# Editing a nanobody against an ArsR/SmtB family regulator

The target, an ArsR/SmtB family metalloregulator from the Agrobacterium tumefaciens complex: MQSCKISNYDDAARFLFVLANSKRLTMLRLLLSTEIQVGELANMTDLSPSATSQHLALMRTSGLVKTRREAQTVYYSCDSVAIERFLEMLHKLPLSVEPDPEC

The starting binder, a 126-residue nanobody: QVQLQESGGGLVQAGGSLRLSCAASERTFYILVIGWFRQGPGKEREFAAAIFEDTGKTYYADSVKGRFTISRDNDKNTVYLQMNSLKPDDTAVYYCAAAVKLRGGDYYRPENYAYWGQGTQVTVSS

A model of the two together, with the target as the first chain:
């Protein structure tokens, strides 16, 4: 039934709220493809470790990222099909386009 | 799907420089990282340098840090490896490769790379 996709606008709004940040979108794109600890993710996104942890906490509380602990290190990842499909859709949307010689 | 083509290899004197190019047939959303690997005579294929597509961050093997620079030209779907201060030990076939996913975050492991070029020979004479 199609109702599950439409009938949950409160959940959809919460989902979109978490995604409405360029750093969080970048983090999710990376985390779909590889596990990363906080320090390296901070370095890759040009944020402080504390700012990175705040973004990760929001995304973890929202169920978009998960953690795996190995000794004293916490690794983050994302295995959400919803996030993967959302980012694929964003890539295809004509929101803002740099020159891209299609070939 | 993605095809990679290396160029720029050749013979060079120790202390010299070469610039390798890796041209991709297309740029896709799914490519996470482009890397350069090398295989010297009688050796295993080893990591040299990598660049992450989304962030532009670069990583280098300790053996090449300060001498090699990986970069990219967004307009031409091309990644470059500038190799300076070349040594005889740098003699190898150089491969560019692309990964969609990295198991364990290991950009330095050849096993994580799904697409490979055919390789270009670099020979550094003493």
């Amino acid at each position: 039934m199609q109702s599950c996709k439409i009938s949950n606008y409160d959940d959809a709004a919460r989902f979109l709220f978490v995604l409405a940040n360029s750093k969080r979108l970048t983090m999710l794109r990376l985390l779909l493809s590889t596990e990363i600890q906080v320090g390296e993710l901070a370095n890759m996104t040009d944020l402080s470790p504390s700012a990175t942890s705040q973004h990760l906490a929001l995304m973890r509380t929202s169920g978009l990222v998960k953690t795996r602990r190995e000794a004293q290190t916490v690794y983050y990842s994302c295995d959400s099909v919803a996030i993967e499909r959302f980012l694929e859709m964003l890539h295809k949307l004509p929101l803002s386009v740099e020159p891209d010689p299609e070939c | 799907q993605v095809q990679l083509q290396e160029s720029g290899g050749g013979l060079v004197q120790a202390g010299g420089s070469l610039r390798l190019s890796c041209a991709a047939s297309e740029r896709t959303f799914y490519i996470l990282v482009i890397g350069w690997f090398r295989q010297g005579p009688g050796k295993e294929r080893e990591f040299a340098a990598a660049i992450f597509e989304d962030t532009g961050k670069t990583y280098y093997a300790d053996s090449v840090k300060g001498r090699f620079t990986i970069s990219r030209d967004n307009d031409k779907n091309t990644v470059y490896l500038q190799m300076n201060s070349l040594k005889p030990d740098d003699t190898a076939v150089y491969y560019c490769a692309a990964a969609v996913k990295l198991r364990g975050g290991d950009y330095y492991r050849p096993e994580n790379y799904a697409y490979w070029g055919q390789g270009t020979q670099v020979t550094v004479s003493s």

The site on the target included a helical stretch carrying Arg29, Leu30, Leu32 and Ser33, followed by a loop from Thr34 to Ile36. Around these lay Glu40, Met44 and Asp46 in one patch, and Glu84, Leu87, Glu88 and His91 in another. All the structures and changes in binding described here were computed, and none was measured.

Residues are numbered sequentially along each chain, without an antibody numbering scheme. Each candidate was made from the best design so far, called the parent sequence, and compared with it. Edited residues always belong to the binder.

Candidate 1 was Ile31→Gln + Lys101→Thr + Gly105→Asn. Ile31 in CDR1 had hydrogen-bonded through its backbone to the target's Arg29. In CDR3, Lys101 had rested against target Ser33, and the Gly105 backbone had bonded to target Thr34. Relative to the parent sequence, the edits were predicted to disfavor complex formation and were dropped. No reliable bound structure emerged, and this comparison could not single out a cause.

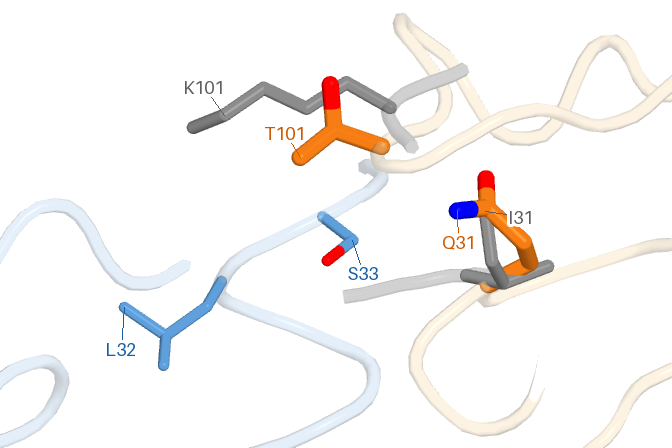
Lys101→Thr and Ile31→Gln overlaid on the parent's pose near target Leu32 and Ser33, with old side chains gray, new ones orange and target residues blue. Dashes in these pictures mark polar contacts in a single prediction; a bond that most other predictions lack is treated as absent in the text.

Candidate 2 was Phe52→Tyr, adding a hydroxyl to a CDR2 ring that had lain against the target's Met44. The variant was thought to be about as able to bind as the parent sequence, which stayed in place. Its position on the target was uncertain, however, so the tie was weak evidence that the hydroxyl fitted.

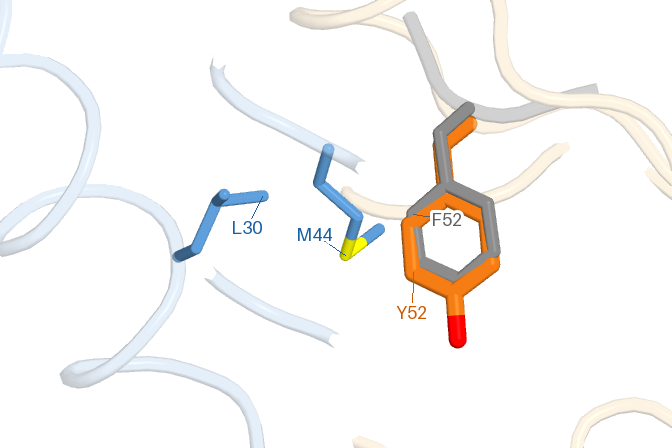
Phe52→Tyr beside target Leu30 and Met44.

Candidate 3 was Phe29→Trp + Gly105→Phe. Phe29 in CDR1 had packed against the target's Arg29, Leu87, Glu88 and His91, while Gly105 had offered only its backbone bond to Thr34. With both edits introduced, predicted binding improved greatly, and this became the parent sequence. Trp29 kept the old contacts except Leu87, and binder Tyr30 lost touch with Glu88. Phe105 kept the backbone bond and spread across target Thr34, Ile36, Glu40 and Met44. Covering that partly greasy patch plausibly helped, though neither edit was tested alone.

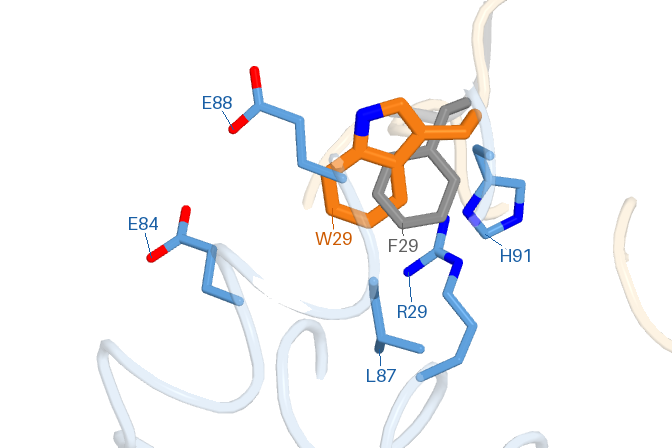
Phe29→Trp among target Arg29, Leu87, Glu88 and His91.

Candidate 4 was Trp29→Gly + Tyr30→Asp + Leu32→Asn, all in CDR1. Trp29 had lain against the target's Arg29, Glu88 and His91, the Tyr30 backbone had bonded to Arg29, and binder Leu32 had touched Ser33 and Thr34. The variant was modelled as a far weaker binder, with no dependable pose, and was discarded. Removing so much nonpolar surface and placing an acid near the target's glutamates could both have hurt.

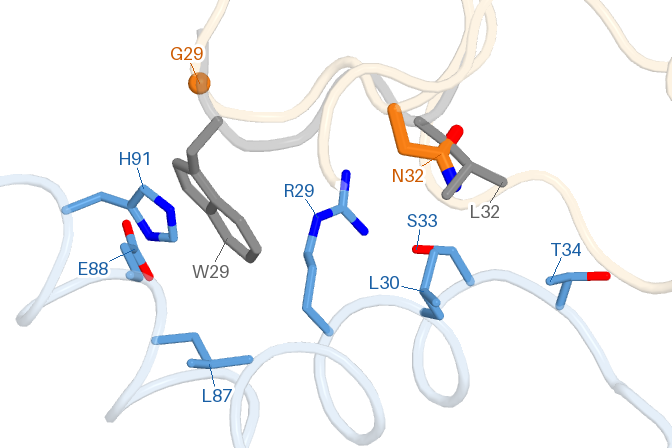
Trp29→Gly and Leu32→Asn overlaid on the parent's pose near target Arg29, Ser33, Thr34, Glu88 and His91.

Candidate 5 was Trp29→Phe + Phe105→Ala, shrinking the rings that had covered the target's His91 and Met44 patches, respectively. As a result, much predicted affinity was lost, and the parent sequence stood. Phe29 made its original contacts, including target Leu87. Ala105 retained the backbone bond to Thr34 but none of the packing. That bare patch was a likely reason, although the loss of tryptophan may also have mattered.

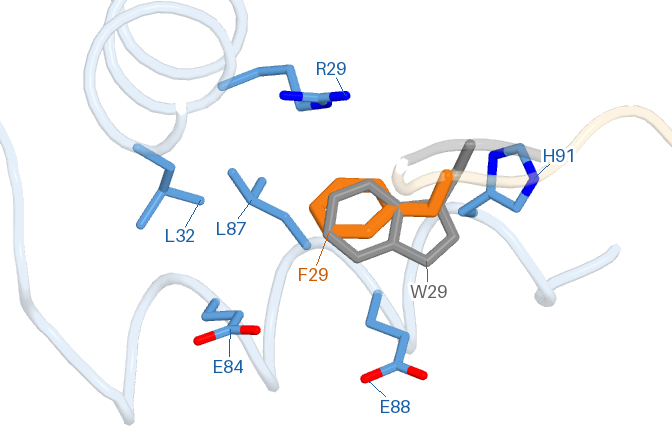
Trp29→Phe among target Arg29, Leu87, Glu88 and His91.

Candidate 6 was Gly104→Val, at a CDR3 position that had only grazed the target's Thr34. The edit was expected to improve binding and was carried forward. Val104 reached target Tyr75, and binder Arg103 and Phe105 formed backbone-to-backbone hydrogen bonds with Glu35. Binder Tyr59 also met Met44, while several contacts with Thr34 disappeared. Valine favors an extended backbone, so it may have helped CDR3 line up along the target's loop as well as adding nonpolar contact.

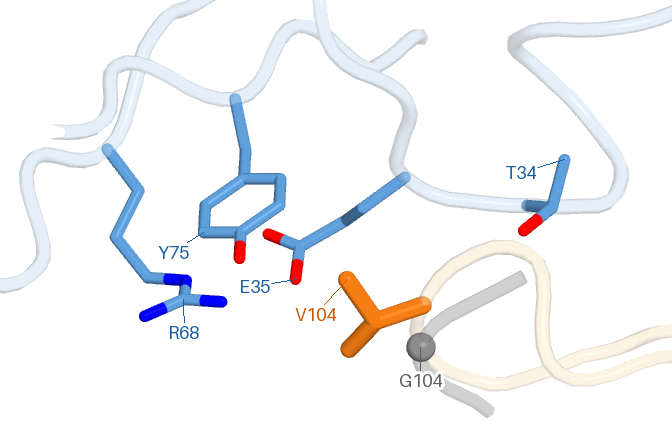
Gly104→Val near target Thr34, Glu35, Arg68 and Tyr75.

Candidate 7 was Asp54→Tyr in CDR2, where the aspartate had packed against the target's Arg29 and formed a salt bridge with it. In the prediction, the edit seemed to leave complex formation unaffected, and it was not kept. Tyr54 still lay against Arg29, while binder Arg27, Trp29 and Leu32 gained contacts with target His91, Glu84 and Leu30, respectively. The extra packing may have offset the missing salt bridge.

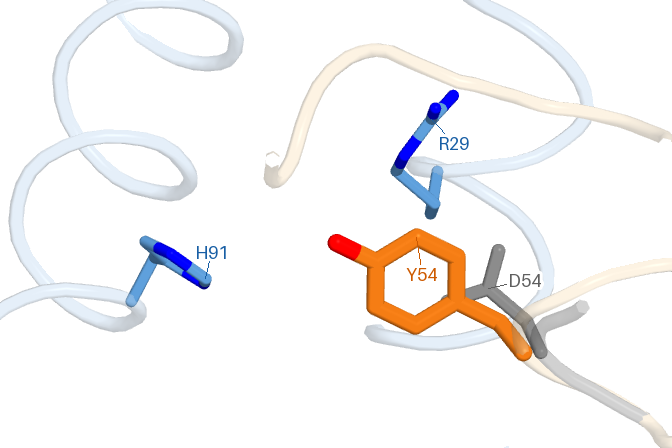
Asp54→Tyr near target Arg29 and His91.

Candidate 8 was Tyr30→Phe + Phe52→Tyr + Arg103→Phe. Tyr30 had by then only brushed the target's Arg29, Phe52 had sat against Met44, and Arg103 had paired its backbone with that of Glu35. The variant was thought to be much less able to bind and was set aside. It could not be placed reliably on the target. Losing a positive charge near Glu35 was one possible cause, but the edits could not be separated.

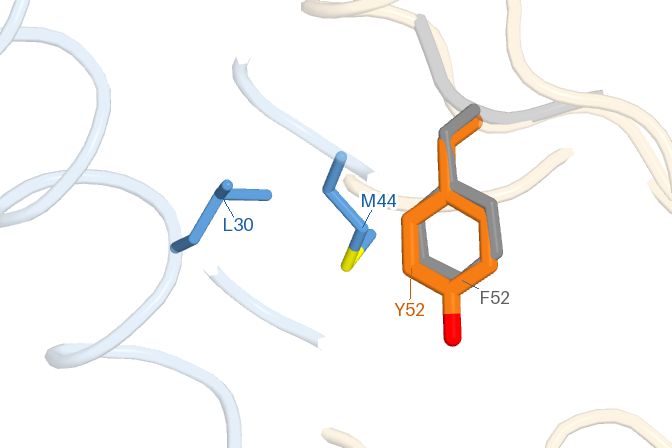
Phe52→Tyr, one of this candidate's edits, beside target Leu30 and Met44.

Candidate 9 was Lys57→Pro + Phe105→Gly. Lys57 in CDR2 had touched the target's Met44 and formed a salt bridge with Asp46. Phe105 had covered Ile36, Glu40 and Met44 while bonding through its backbone to Thr34 and Glu35. When the edits were introduced, predicted binding declined sharply, so neither was retained. No trustworthy pose was found. Glycine could not replace the ring's packing, and proline removed a charge and may have strained CDR2.

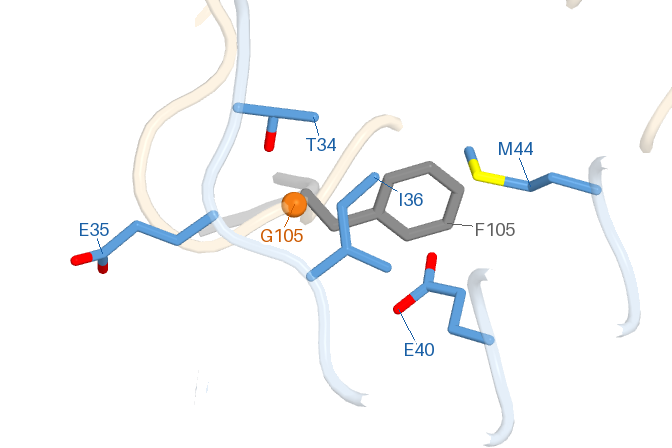
Phe105→Gly near target Thr34, Glu35, Ile36, Glu40 and Met44.

Candidate 10 was Tyr59→Glu, replacing a CDR2 residue that had hydrogen-bonded to the target's Glu40 and leaned on Met44. The variant was modelled as neither a stronger nor a weaker binder, and the parent sequence was unchanged. Glu59 gave up those contacts and merely grazed target Asn43. The tyrosine's interactions apparently contributed little, despite looking useful in the structure.

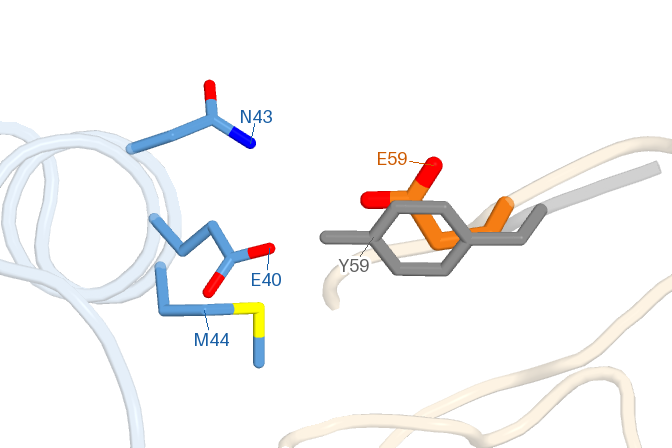
Tyr59→Glu near target Glu40, Asn43 and Met44.

Candidate 11 was Phe105→Leu, exchanging the ring over the target's Ile36, Glu40 and Met44 for a branched aliphatic side chain. Predicted affinity was neither gained nor lost, and phenylalanine stayed. Leu105 reproduced the packing and the backbone bonds. Binder Arg103 gained a backbone bond to Thr34, while Thr55 and Tyr59 slipped off Met44. Given the poor showing of candidates carrying alanine or glycine here, the patch seemed to want nonpolar bulk, aromatic or not.

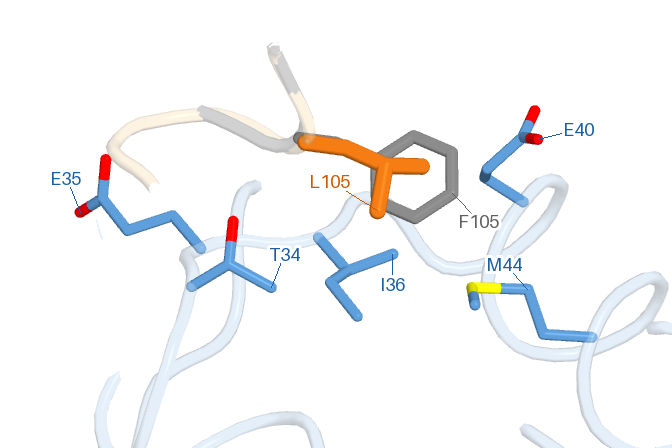
Phe105→Leu against target Ile36, Glu40 and Met44.

Candidate 12 was Lys101→Thr alone, at the CDR3 position that had rested against the target's Ser33. The edit was expected to weaken binding severely and was rejected. With no reliable pose, the reason could only be inferred: threonine is short, branched near the backbone and uncharged, so it may have lacked the reach or charge needed here. The same edit could have accounted for candidate 1's decline.

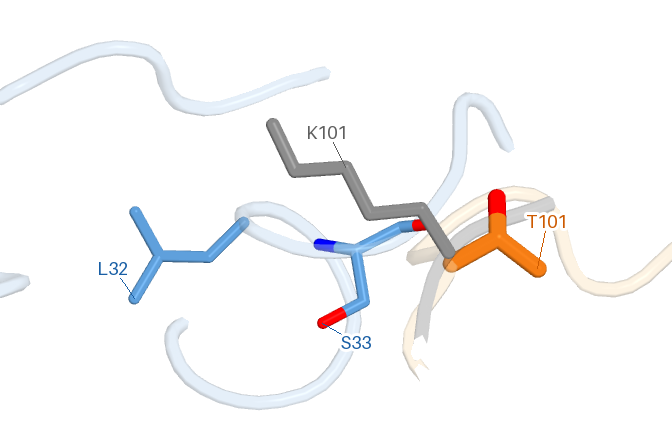
Lys101→Thr overlaid on the parent's pose near target Leu32 and Ser33.

Candidate 13 was Leu32→Ile + Leu102→Gly. Binder Leu32 had packed against the target's Ser33, and Leu102 in CDR3 had formed a backbone-to-backbone hydrogen bond with the same serine. Relative to the parent sequence, the pair was predicted to strongly disfavor complex formation and went no further. The bound arrangement was uncertain. Glycine could in principle make the same bond, but it may have loosened CDR3, and isoleucine's different branching may have fitted poorly.

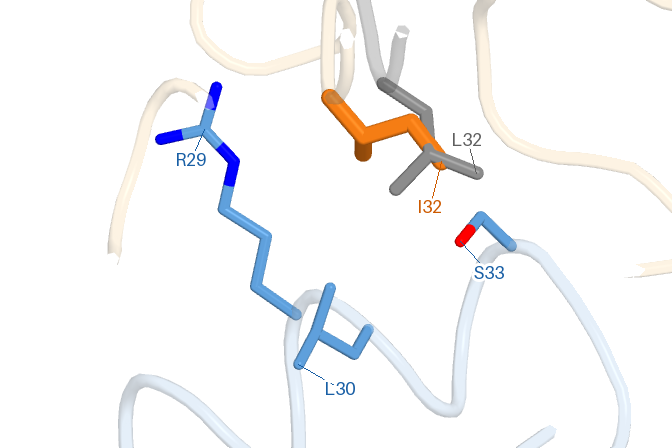
Leu32→Ile in the binder, near target Arg29, Leu30 and Ser33.

Candidate 14 was Lys57→Ser + Lys101→Gln + Leu102→Thr. Lys57 had engaged the target's Met44 and Asp46, while Lys101 and Leu102 had both met Ser33. The variant was thought to be far less able to bind, and the parent sequence remained. No credible complex was obtained. Losing the Asp46 salt bridge, the charge at 101 or the leucine's bulk could each have contributed.

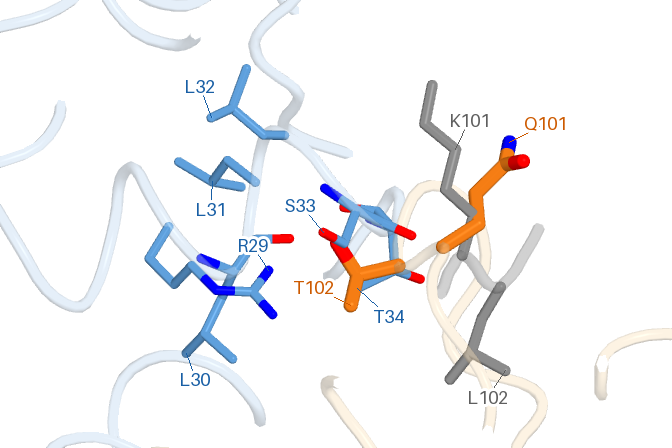
Leu102→Thr and Lys101→Gln overlaid on the parent's pose near target Leu32, Ser33 and Thr34.

Candidate 15 was Phe52→Trp + Lys101→Arg, enlarging the residues that had touched the target's Met44 and Ser33, respectively. With these introduced, predicted binding held steady, and the pair was not adopted. Trp52 reached target Leu30 as well as Met44. Arg101 stayed against Ser33 and added a hydrogen bond to the backbone of target Leu32. The added contacts brought no net benefit, but arginine's apparent acceptance fitted a preference for a long, positive side chain at 101.

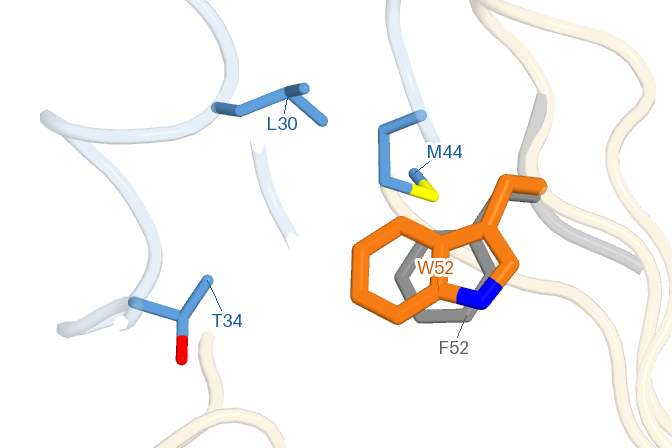
Phe52→Trp near target Leu30, Thr34 and Met44.

Candidate 16 was Tyr30→Arg + Val100→Glu + Lys101→Arg. Tyr30 had barely reached the target's Arg29, Val100 in CDR3 had skimmed Ser33, and Lys101 had packed against that serine. The variant was modelled as the stronger binder and became the parent sequence. Arg30 formed salt bridges with target Glu84 and Glu88, plus a backbone bond to Arg29, and binder Trp29 gained a hydrogen bond to Glu88. The Glu100 backbone bonded to Ser33, while Arg101 traded its Ser33 packing for a bond to the target's Leu32 backbone. Matching the acidic patch with arginine was an attractive explanation, though no edit was isolated.

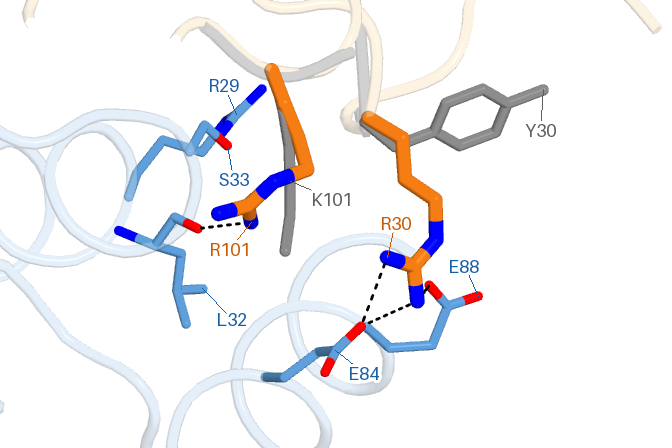
Tyr30→Arg and Lys101→Arg near target Arg29, Leu32, Ser33, Glu84 and Glu88.

Candidate 17 was Leu102→His, at the residue whose backbone had paired with that of the target's Ser33. As a result, predicted affinity fell steeply, and leucine was kept. No reliable pose emerged, and a backbone contact alone did not explain such sensitivity to the side chain. Since candidates with glycine or threonine here had also fared badly, leucine may have supported the shape of CDR3.

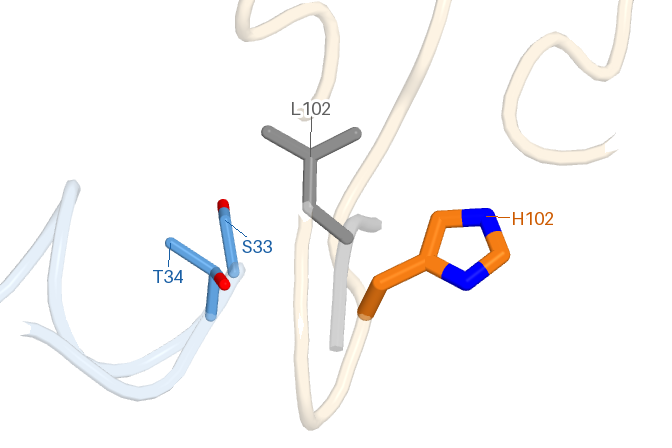
Leu102→His near target Ser33 and Thr34.

Candidate 18 was Arg30→Leu + Phe52→Tyr + Thr55→Ser. Arg30 had bridged the target's Glu84 and Glu88, while Phe52 and Thr55 in CDR2 had both touched Met44. The combination was expected to weaken binding greatly and was dropped. Its pose was uncertain. Leucine could not form the salt bridges, a plausible cause, but the edits around Met44 may have shared responsibility.

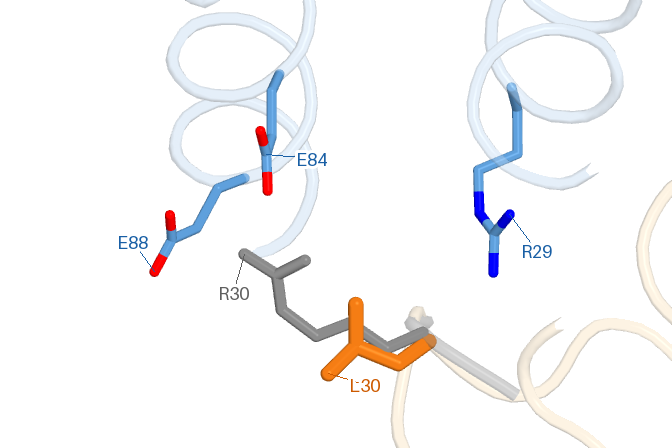
Arg30→Leu near target Arg29, Glu84 and Glu88.

The best design overall was candidate 16, which had a confidently modelled interface and was predicted to bind far better than the starting nanobody. It carried Phe29→Trp + Tyr30→Arg + Val100→Glu + Lys101→Arg + Gly104→Val + Gly105→Phe.

Its sequence: QVQLQESGGGLVQAGGSLRLSCAASERTWRILVIGWFRQGPGKEREFAAAIFEDTGKTYYADSVKGRFTISRDNDKNTVYLQMNSLKPDDTAVYYCAAAERLRVFDYYRPENYAYWGQGTQVTVSS

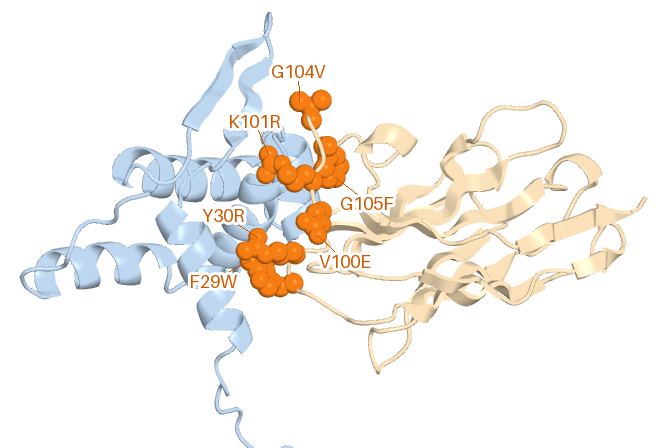
The final complex, with the target pale blue, the binder pale orange and side chains that differ from the start shown as orange spheres.

Against this target, the predictions favored a CDR3 whose backbone hydrogen-bonded along the target's Ser33, Thr34 and Glu35. Its preferred side chains were lysine or arginine at 101, leucine at 102, valine at 104 facing target Tyr75, and phenylalanine or leucine at 105 covering Ile36, Glu40 and Met44. In CDR1, they favored a large aromatic at 29 against target Arg29 and His91, with arginine at 30 facing Glu84 and Glu88, although both preferences came from combined edits. CDR2 lay around target Met44, and its positions 52, 54 and 59 accepted some substitutions without predicted gain.

The clearest things to avoid were threonine at 101 and histidine at 102, each enough alone to cause a large predicted loss. With less certainty, the predictions also argued against a tiny side chain at 105, stripping the bulk from CDR1, or giving up the positive charges at binder positions 30 and 57 that met the target's acidic residues.